User: The target is an ABC transporter from Actinomycetes, possibly a single domain of it: MPLELVFDRVGFAYGGTRERVIYRDVACRLAAGRLYAVMGPSGSGKTTLFRLITGELEPDTGTIELAGTGGARRVSQVYQDYRLVPYLSAVENVKLAQEFASAGGGVGTFPDAAALLGRLGLAGQADAAVSSLSGGEQQRVAIARALATAPQVLLADEPTGAVDEQATREIARRFAELAHDDGLLVLVATHDPVVAGYADVVLRIHDHDLVAEPSTAGAMTGGAQR

The starting design is an 83-residue minibinder: MRRRRRREEALALLEALFELAFDVARRQNPDYTEEDYEAIREFARELRFSPDIDNEEEMAEEVKRKARKFVERVREYARRRRR

Modelled complex:
């Protein structure tokens, strides 16, 4: 059975009861192997959604579960500011994530860090300090690090906000490939229609809900629409 | 190089280590609470870098040593939490 990220009537507000409602009664199922573009105006809840998926925030009502895994939830995030450890090389940044996963009690086979960097076009820069890399190269190191512990769900928050249009297309294409070829569930928070053009499904944050766009990016099944 | 620049670099390192530990906590233990995150955040604050390091190579080695120490603190915390 394919993995699904399931929102079961999720509600969330900042500031205790009712002061700033972000989500109200959200119900949807997001399938692995697809790229989702999450779109909405600034402050509409894109970052809040990711915080709920990672468990940094707890929903006030409802549940968020990754079905089809027996309850395990392996989520990685690529941040807009990359959050790479300075003074370490690209490969050292990637391996450090694997060390933390092992330290937290994680068990499993992790992909080879240099091979991950090679898949992202960085074979020649694996030993380079990340501070010497371009912004686009640093982002690809951040993607490799997020993949280093074999996640099921990959989140990217405005990953193209600081790059030109050609770099935007390449990054969006790469996220689509991760979804389609590696079977990941990929969510990209973006305001850029170029990025949305690579998505299988566009999810708009509208009226405190997630609404799938009809027909142009494929249909959502299982109730994201209300 | 100015002492302010060294302090800014040390703070950026602490932030990067904290965010990496946060990702690990989420991946391994989705039931971790805000108290768990504060404990991990405190481990990052305990890392200190000598203001006397002016050499890129020495800084890189110190960063590796501190990262390894931080990993061990997270590992110890995770073991106790499972008891």
């Amino acid at each position: 059975m394919p993995l699904e990220l399931v929102f079961d009537r999720v509600g969330f507000a900042y500031g205790g009861t009712r002061e700033r409602v972000i989500y109200r009664d959200v119900a949807c199922r997001l399938a692995a192997g697809r790229l989702y573009a999450v779109m909405g105006p600034s402050g509409s809840g894109k970052t809040t959604l990711f915080r709920l998926i990672t468990g940094e925030l707890e929903p006030d009502t409802g549940t968020i579960e990754l079905a089809g895994t027996g309850g395990a939830r392996r989520v990685s995030q690529v941040y807009q500011d990359y959050r790479l450890v300075p003074y370490l090389s690209a490969v050292e940044n990637v391996k450090l994530a694997q060390e933390f996963a092992s330290a937290g009690g994680g068990v499993g086979t992790f992909p080879d860090a240099a091979a991950l960097l090679g898949r992202l076009g960085l074979a020649g820069q694996a030993d380079a300090a990340v501070s010497s890399l371009s912004g686009g190269e640093q982002q690809r190191v951040a993607i490799a690090r997020a993949l280093a512990t074999a996640p099921q769900v990959l989140l990217a928050d405005e990953p193209t906000g600081a790059v030109d249009e050609q770099a935007t297309r390449e990054i969006a294409r790469r996220f689509a490939e991760l979804a389609h070829d590696d079977g990941l569930l990929v969510l990209v928070a973006t305001h850029d229609p170029v990025v949305a053009g690579y998505a299988d499904v566009v999810l708009r944050i509208h009226d405190h809900d997630l609404v799938a766009e009809p027909s142009t990016a494929g249909a959502m099944t299982g109730g994201a629409q209300r | 190089m100015r002492r302010r620049r060294r302090r800014e670099e040390a703070l950026a390192l602490l932030e990067a280590l904290f965010e990496l530990a946060f990702d690990v906590a989420r991946r391994q233990n989705p039931d971790y609470t805000e108290e768990d995150y504060e404990a991990i955040r405190e481990f990052a604050r305990e890392l200190r870098f000598s203001p006397d390091i002016d050499n890129e190579e020495e800084m890189a080695e110190e960063v590796k040593r501190k990262a390894r120490k931080f990993v061990e603190r997270v590992r110890e915390y995770a073991r106790r939490r499972r008891r």

Where do they meet?

Advisor: All structures and binding outcomes here are computed, not measured. Binder helices 1 and 3 cover the target's V85–L88 loop and the helix bearing F100. Binder L13, M59 and V63 rest against the loop, while L20, V24, F70 and V74 surround target F100. A polar edge includes target S76, Y79 and R83.

User: My colleague thinks R75E weakens binding. Is that true?

Advisor: Yes, predicted binding is weaker, so the start remains the baseline. Binder R75 in helix 3 lies against target A103, and with glutamate no reliable binding arrangement emerges. That contact alone doesn't explain the cost of reversing the charge.

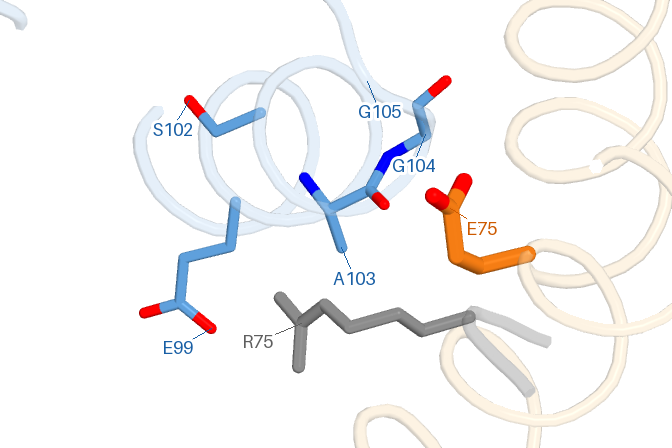
R75E near target A103 and G104, with the old side chain gray, the new one orange and target residues blue. Only one of the repeated predictions is pictured each time, with dashes for its possible hydrogen bonds; the text follows the consensus of the predictions, so the two can differ.

User: Do L13W, V24T, A60P and V71H together leave binding unchanged?

Advisor: No, predicted binding falls sharply. Binder L13 contacts target V85 and P86, binder V24 and V71 meet target F100, and binder A60 grazes target Y87. The variant cannot be placed with confidence. Added bulk, polarity around F100 or a proline in helix 3 could each be responsible.

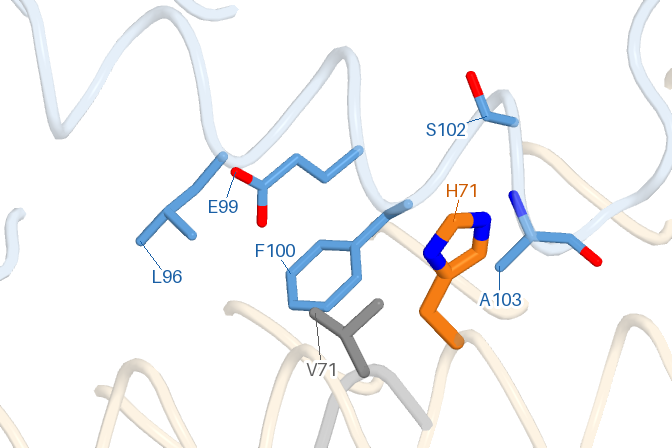
V71H near target E99 and F100.

User: Hypothetically, would A60S make binding worse or better?

Advisor: Neither, by the prediction, so alanine stays. Serine turns a faint contact with target Y87 into a hydrogen bond to its backbone. That bond may only repay the cost of taking the hydroxyl out of water.

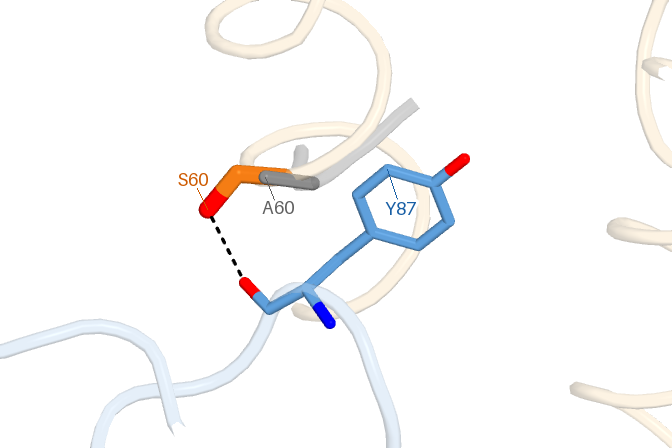
A60S beside target Y87.

User: Does combining Q28Y, N29D, E56L and M59V weaken binding, as my colleague suspects?

Advisor: Yes, modelled binding is far weaker. Binder Q28 and N29 skim the target's A101–G106 stretch, while binder E56 and M59 lean on target Y87. Disturbing the cover over that ring may hurt, but the variant's placement is uncertain and no replacement can be singled out.

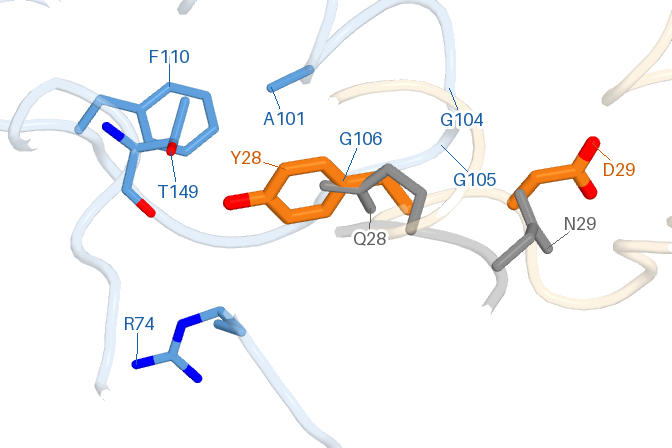
Q28Y and N29D near target R74, A101 and G104.

User: Is binding the same with K64R?

Advisor: No, predicted binding rises, and this becomes the baseline. In helix 3, arginine keeps lysine's contact with target L88 and salt bridge to E92, and also lies against E92. Its broad, flat end probably fits there more fully. Elsewhere, binder L17 gains target F100, while binder A16 loses target V85.

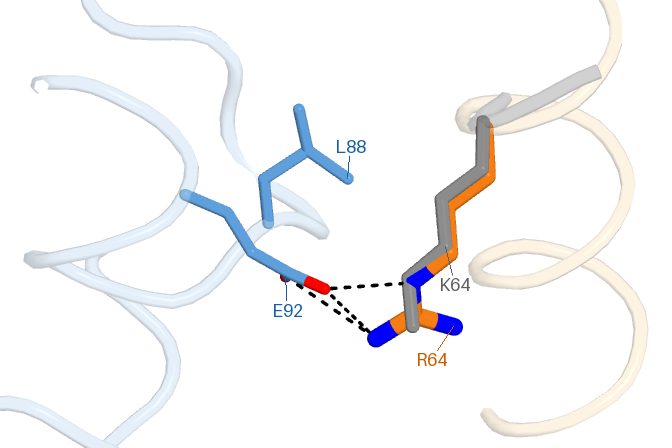
K64R beside target L88 and E92.

User: Would R75F help or hurt?

Advisor: It hurts predicted binding and is dropped. Phenylalanine keeps the contact with target A103 and adds G104, while the changes at binder A16 and L17 reverse. Since glutamate also fares worse here, the positive charge may matter, though no salt bridge shows why.

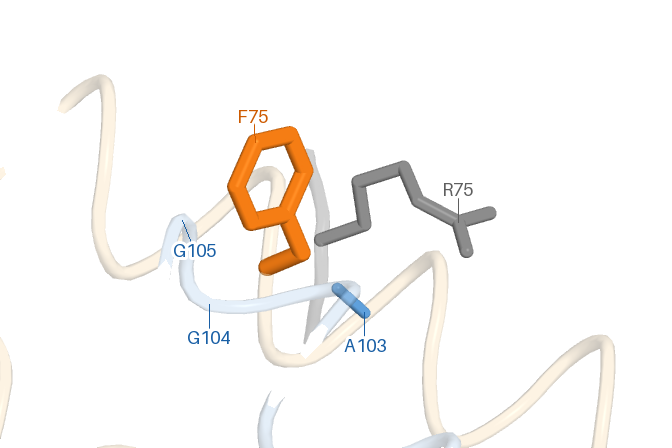
R75F near target A103, G104 and G105.

User: My colleague expects A16R to bind more poorly than the baseline. Do you agree?

Advisor: No, computed binding is comparable, and A16 stays. This helix 1 alanine has no lasting contact, and arginine only brushes target R83, L84 and P86. Target Y87 gains binder L13 but loses binder V63, suggesting that contacts are mostly traded.

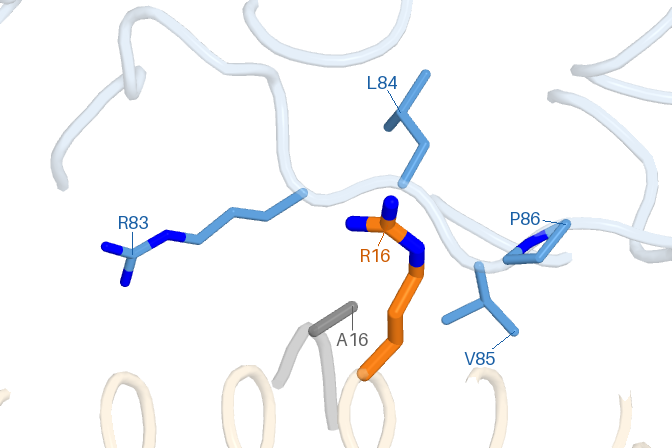
A16R beside target residues R83 to P86.

User: Do R27Y, M59L and A67Q leave binding where it is?

Advisor: No, predicted binding drops steeply. In the baseline, binder R27 lightly touches target R73 and V75, binder M59 meets target Y87, and binder A67 grazes target L96. Glutamine may crowd the alanine's space, but with no dependable model of the complex, the cause stays open.

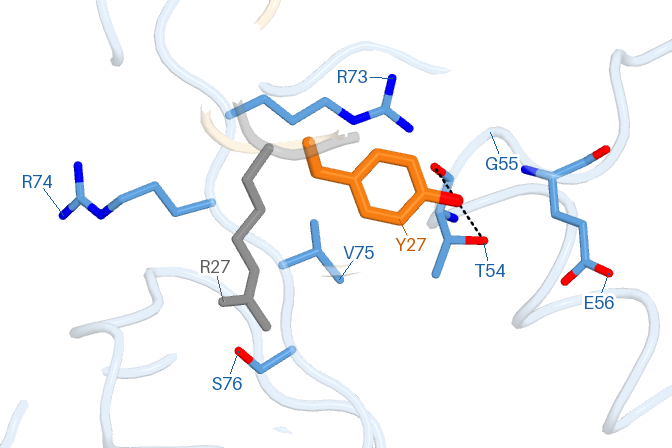
R27Y near target R73, V75 and S76.

User: Would E19Q, R27S and Q28L together be worse or better?

Advisor: Far better in predicted binding, and all three enter the baseline. Beforehand, these helix 1 positions make at most glancing contacts. Now binder Q19 hydrogen-bonds to target R83, binder S27 bonds to the backbone of target V75, and binder L28 nestles against target R74 and A101. Binder D23 and V24 also gain packing against target Y79 and A97, respectively. A small serine beside a nonpolar leucine may seat the helix better, though the credit belongs to the set.

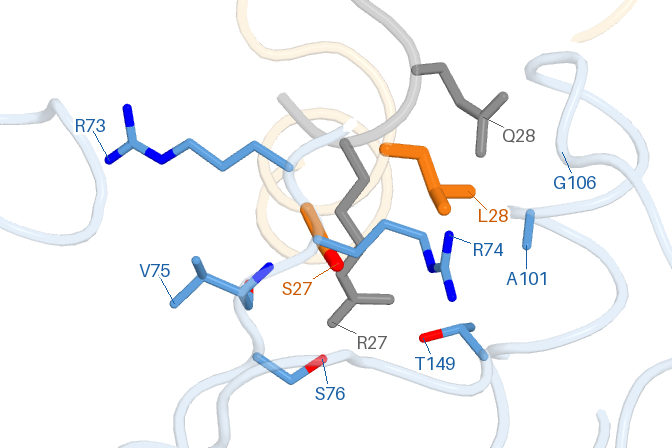
R27S and Q28L near target R74, V75 and A101.

User: Is my colleague right that A21F, V24L and R75M weaken binding?

Advisor: Yes, the predicted loss is large, and no convincing bound arrangement appears. Binder A21 and V24 both sit against target F100, so larger side chains may not fit. Replacing binder R75, beside target A103, could also contribute.

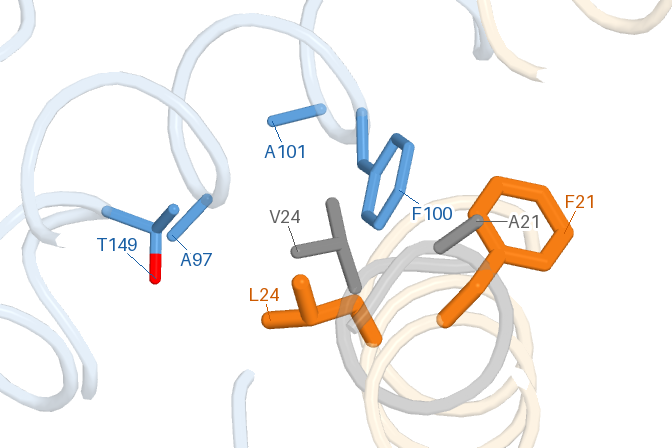
V24L and A21F near target A97, F100 and A101.

User: Does L20I leave binding unchanged?

Advisor: No, computed binding falls greatly, so leucine stays. Both side chains contact target L96, A97, F100 and R145. However, binder S27 loses its hydrogen bond to target V75, and binder L17 and A67 lose target V85 and L96, respectively. Branching nearer the backbone may unsettle how this particular design sits.

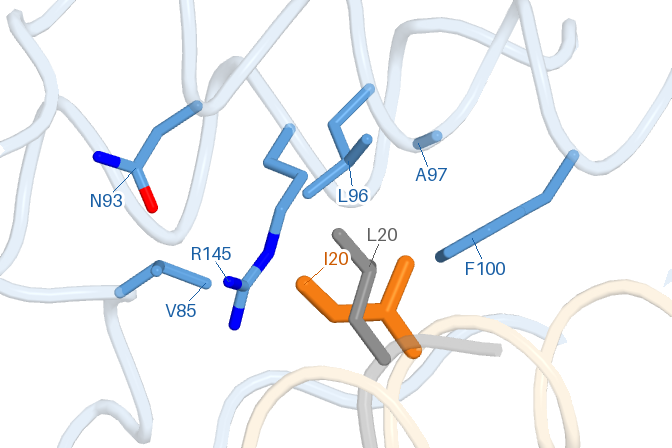
L20I among target L96, A97, F100 and R145.

User: Suppose R6F, A16L, F18A and V74L come together. Worse or better?

Advisor: Better, as predicted, and all four carry forward. Binder F6 reaches target Y87, where arginine has no stable contact. Binder L16 adds target R83 to V85, and binder L74 adds target G104 to F100 and A103. Binder position 18 makes no lasting contact either way. Meanwhile, binder D23 gains a salt bridge to target R83, and binder L20 loses target L96 and A97. Wider nonpolar coverage plausibly helps, but no replacement is isolated.

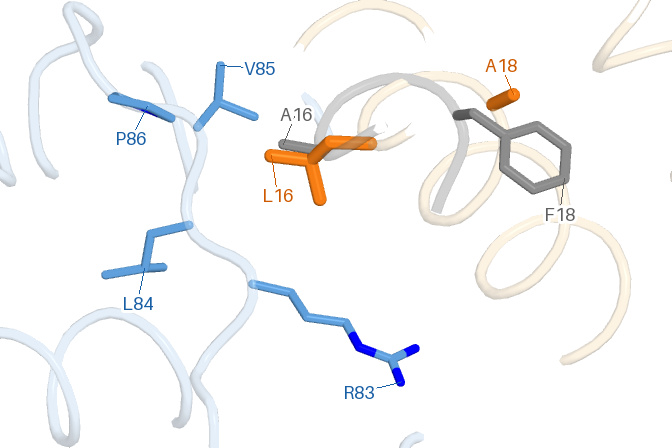
A16L and F18A, with target R83 and V85.

User: My colleague says M59F binds more poorly. What is your opinion?

Advisor: The prediction agrees, so methionine stays. Either residue rests on target Y87, but with phenylalanine, binder L13 and V63 lose that tyrosine, and L13 trades target P86 for V85. A rigid ring may disrupt neighbours that flexible methionine accommodates.

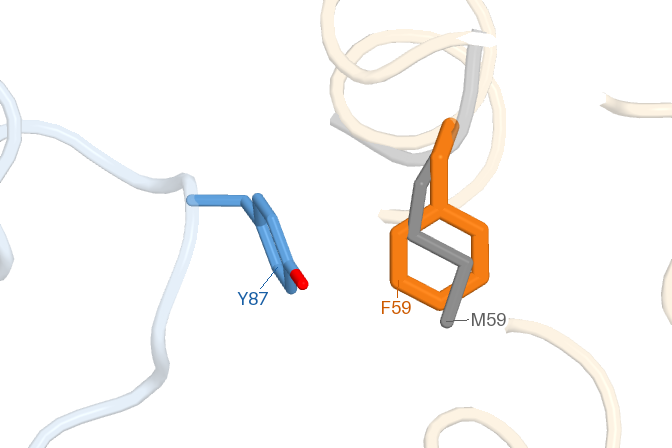
M59F beside target Y87.

User: On the present baseline, is binding unchanged by L20I?

Advisor: Yes, predicted binding is about the same, and leucine is retained. Isoleucine keeps target F100 and R145 and adds R83, which binder Q19 also engages. Leucine here already lacks its contacts with target L96 and A97, so the altered seating may explain why the same replacement is now tolerated.

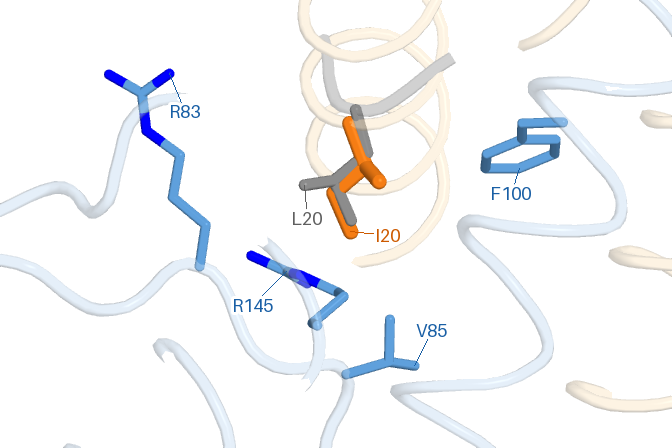
L20I among target R83, F100 and R145.

User: Would E72R make binding worse or better?

Advisor: Neither, in the model, and it is not kept. Neither side chain at this helix 3 position steadily touches the target, which probably explains why the charge matters little.

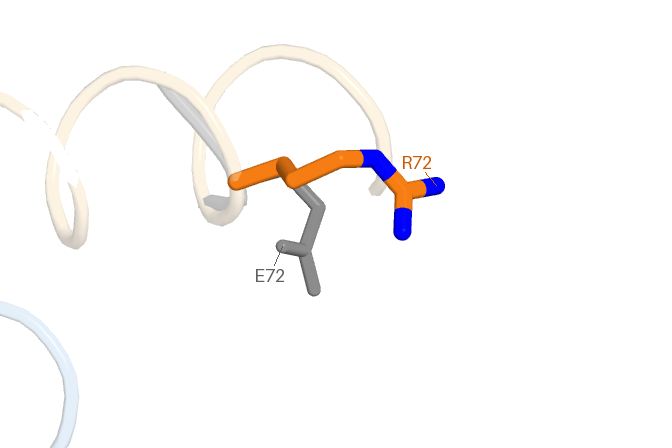
E72R, with no target residue close enough to draw.

User: Do L13E, L17A, L28N and R64M weaken binding, as my colleague believes?

Advisor: Yes, predicted binding is much weaker, and the binder shifts. Binder E13 hydrogen-bonds to target Y87 but loses P86. Binder N28 exchanges packing against target R74 and A101 for a hydrogen bond to T149. Binder M64 loses the salt bridge to target E92, and binder A17 keeps only a faint touch on target V85. Binder E9 and L16 also lose interactions with the target loop. The new hydrogen bonds apparently cannot offset these combined losses.

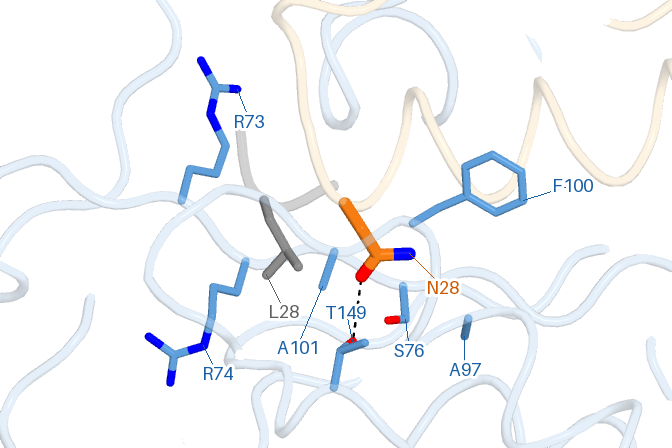
L28N near target R74, A101 and T149.

User: Which design comes out best overall?

Advisor: The one carrying R6F, A16L, F18A, E19Q, R27S, Q28L, K64R and V74L. It is predicted to bind far better than the start, with a confidently modelled interface.

Its sequence is: MRRRRFREEALALLELLAQLAFDVARSLNPDYTEEDYEAIREFARELRFSPDIDNEEEMAEEVRRKARKFVERLREYARRRRR

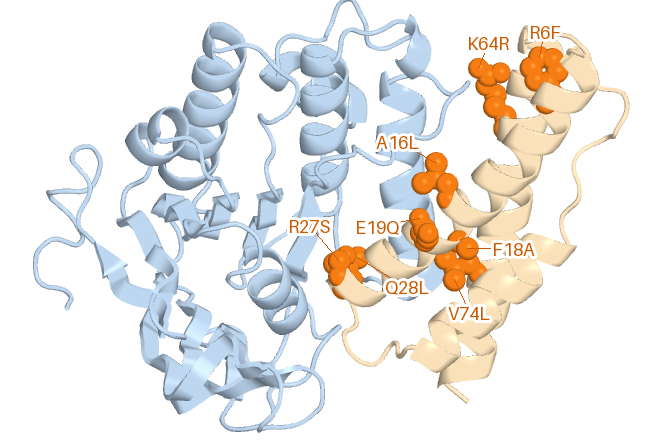
The final complex, with the target pale blue, the binder pale orange and side chains that differ from the start as orange spheres.

User: What does this target want from a binder?

Advisor: The predictions favor nonpolar cover over two target rings. Y87 takes binder F6, L13, M59 and V63, plus a hydrogen bond from E9, with binder L16 against nearby target V85. Target F100 takes binder L20, F70, V71 and L74, alongside the small A21 and V24.

Around these patches, they favor arginine at binder 64 for target E92, aspartate at 23 for target Y79 and R83, a small residue at 27 against the target V75 backbone, and leucine at 28 for target R74 and A101. Several of these preferences rest only on contacts or grouped replacements.

They disfavor phenylalanine at binder 59, glutamate or phenylalanine at 75, and combinations that enlarge 21 and 24 or make the nonpolar contacts polar. Leucine is the safer choice at 20, where isoleucine's predicted effect depends on the rest of the design.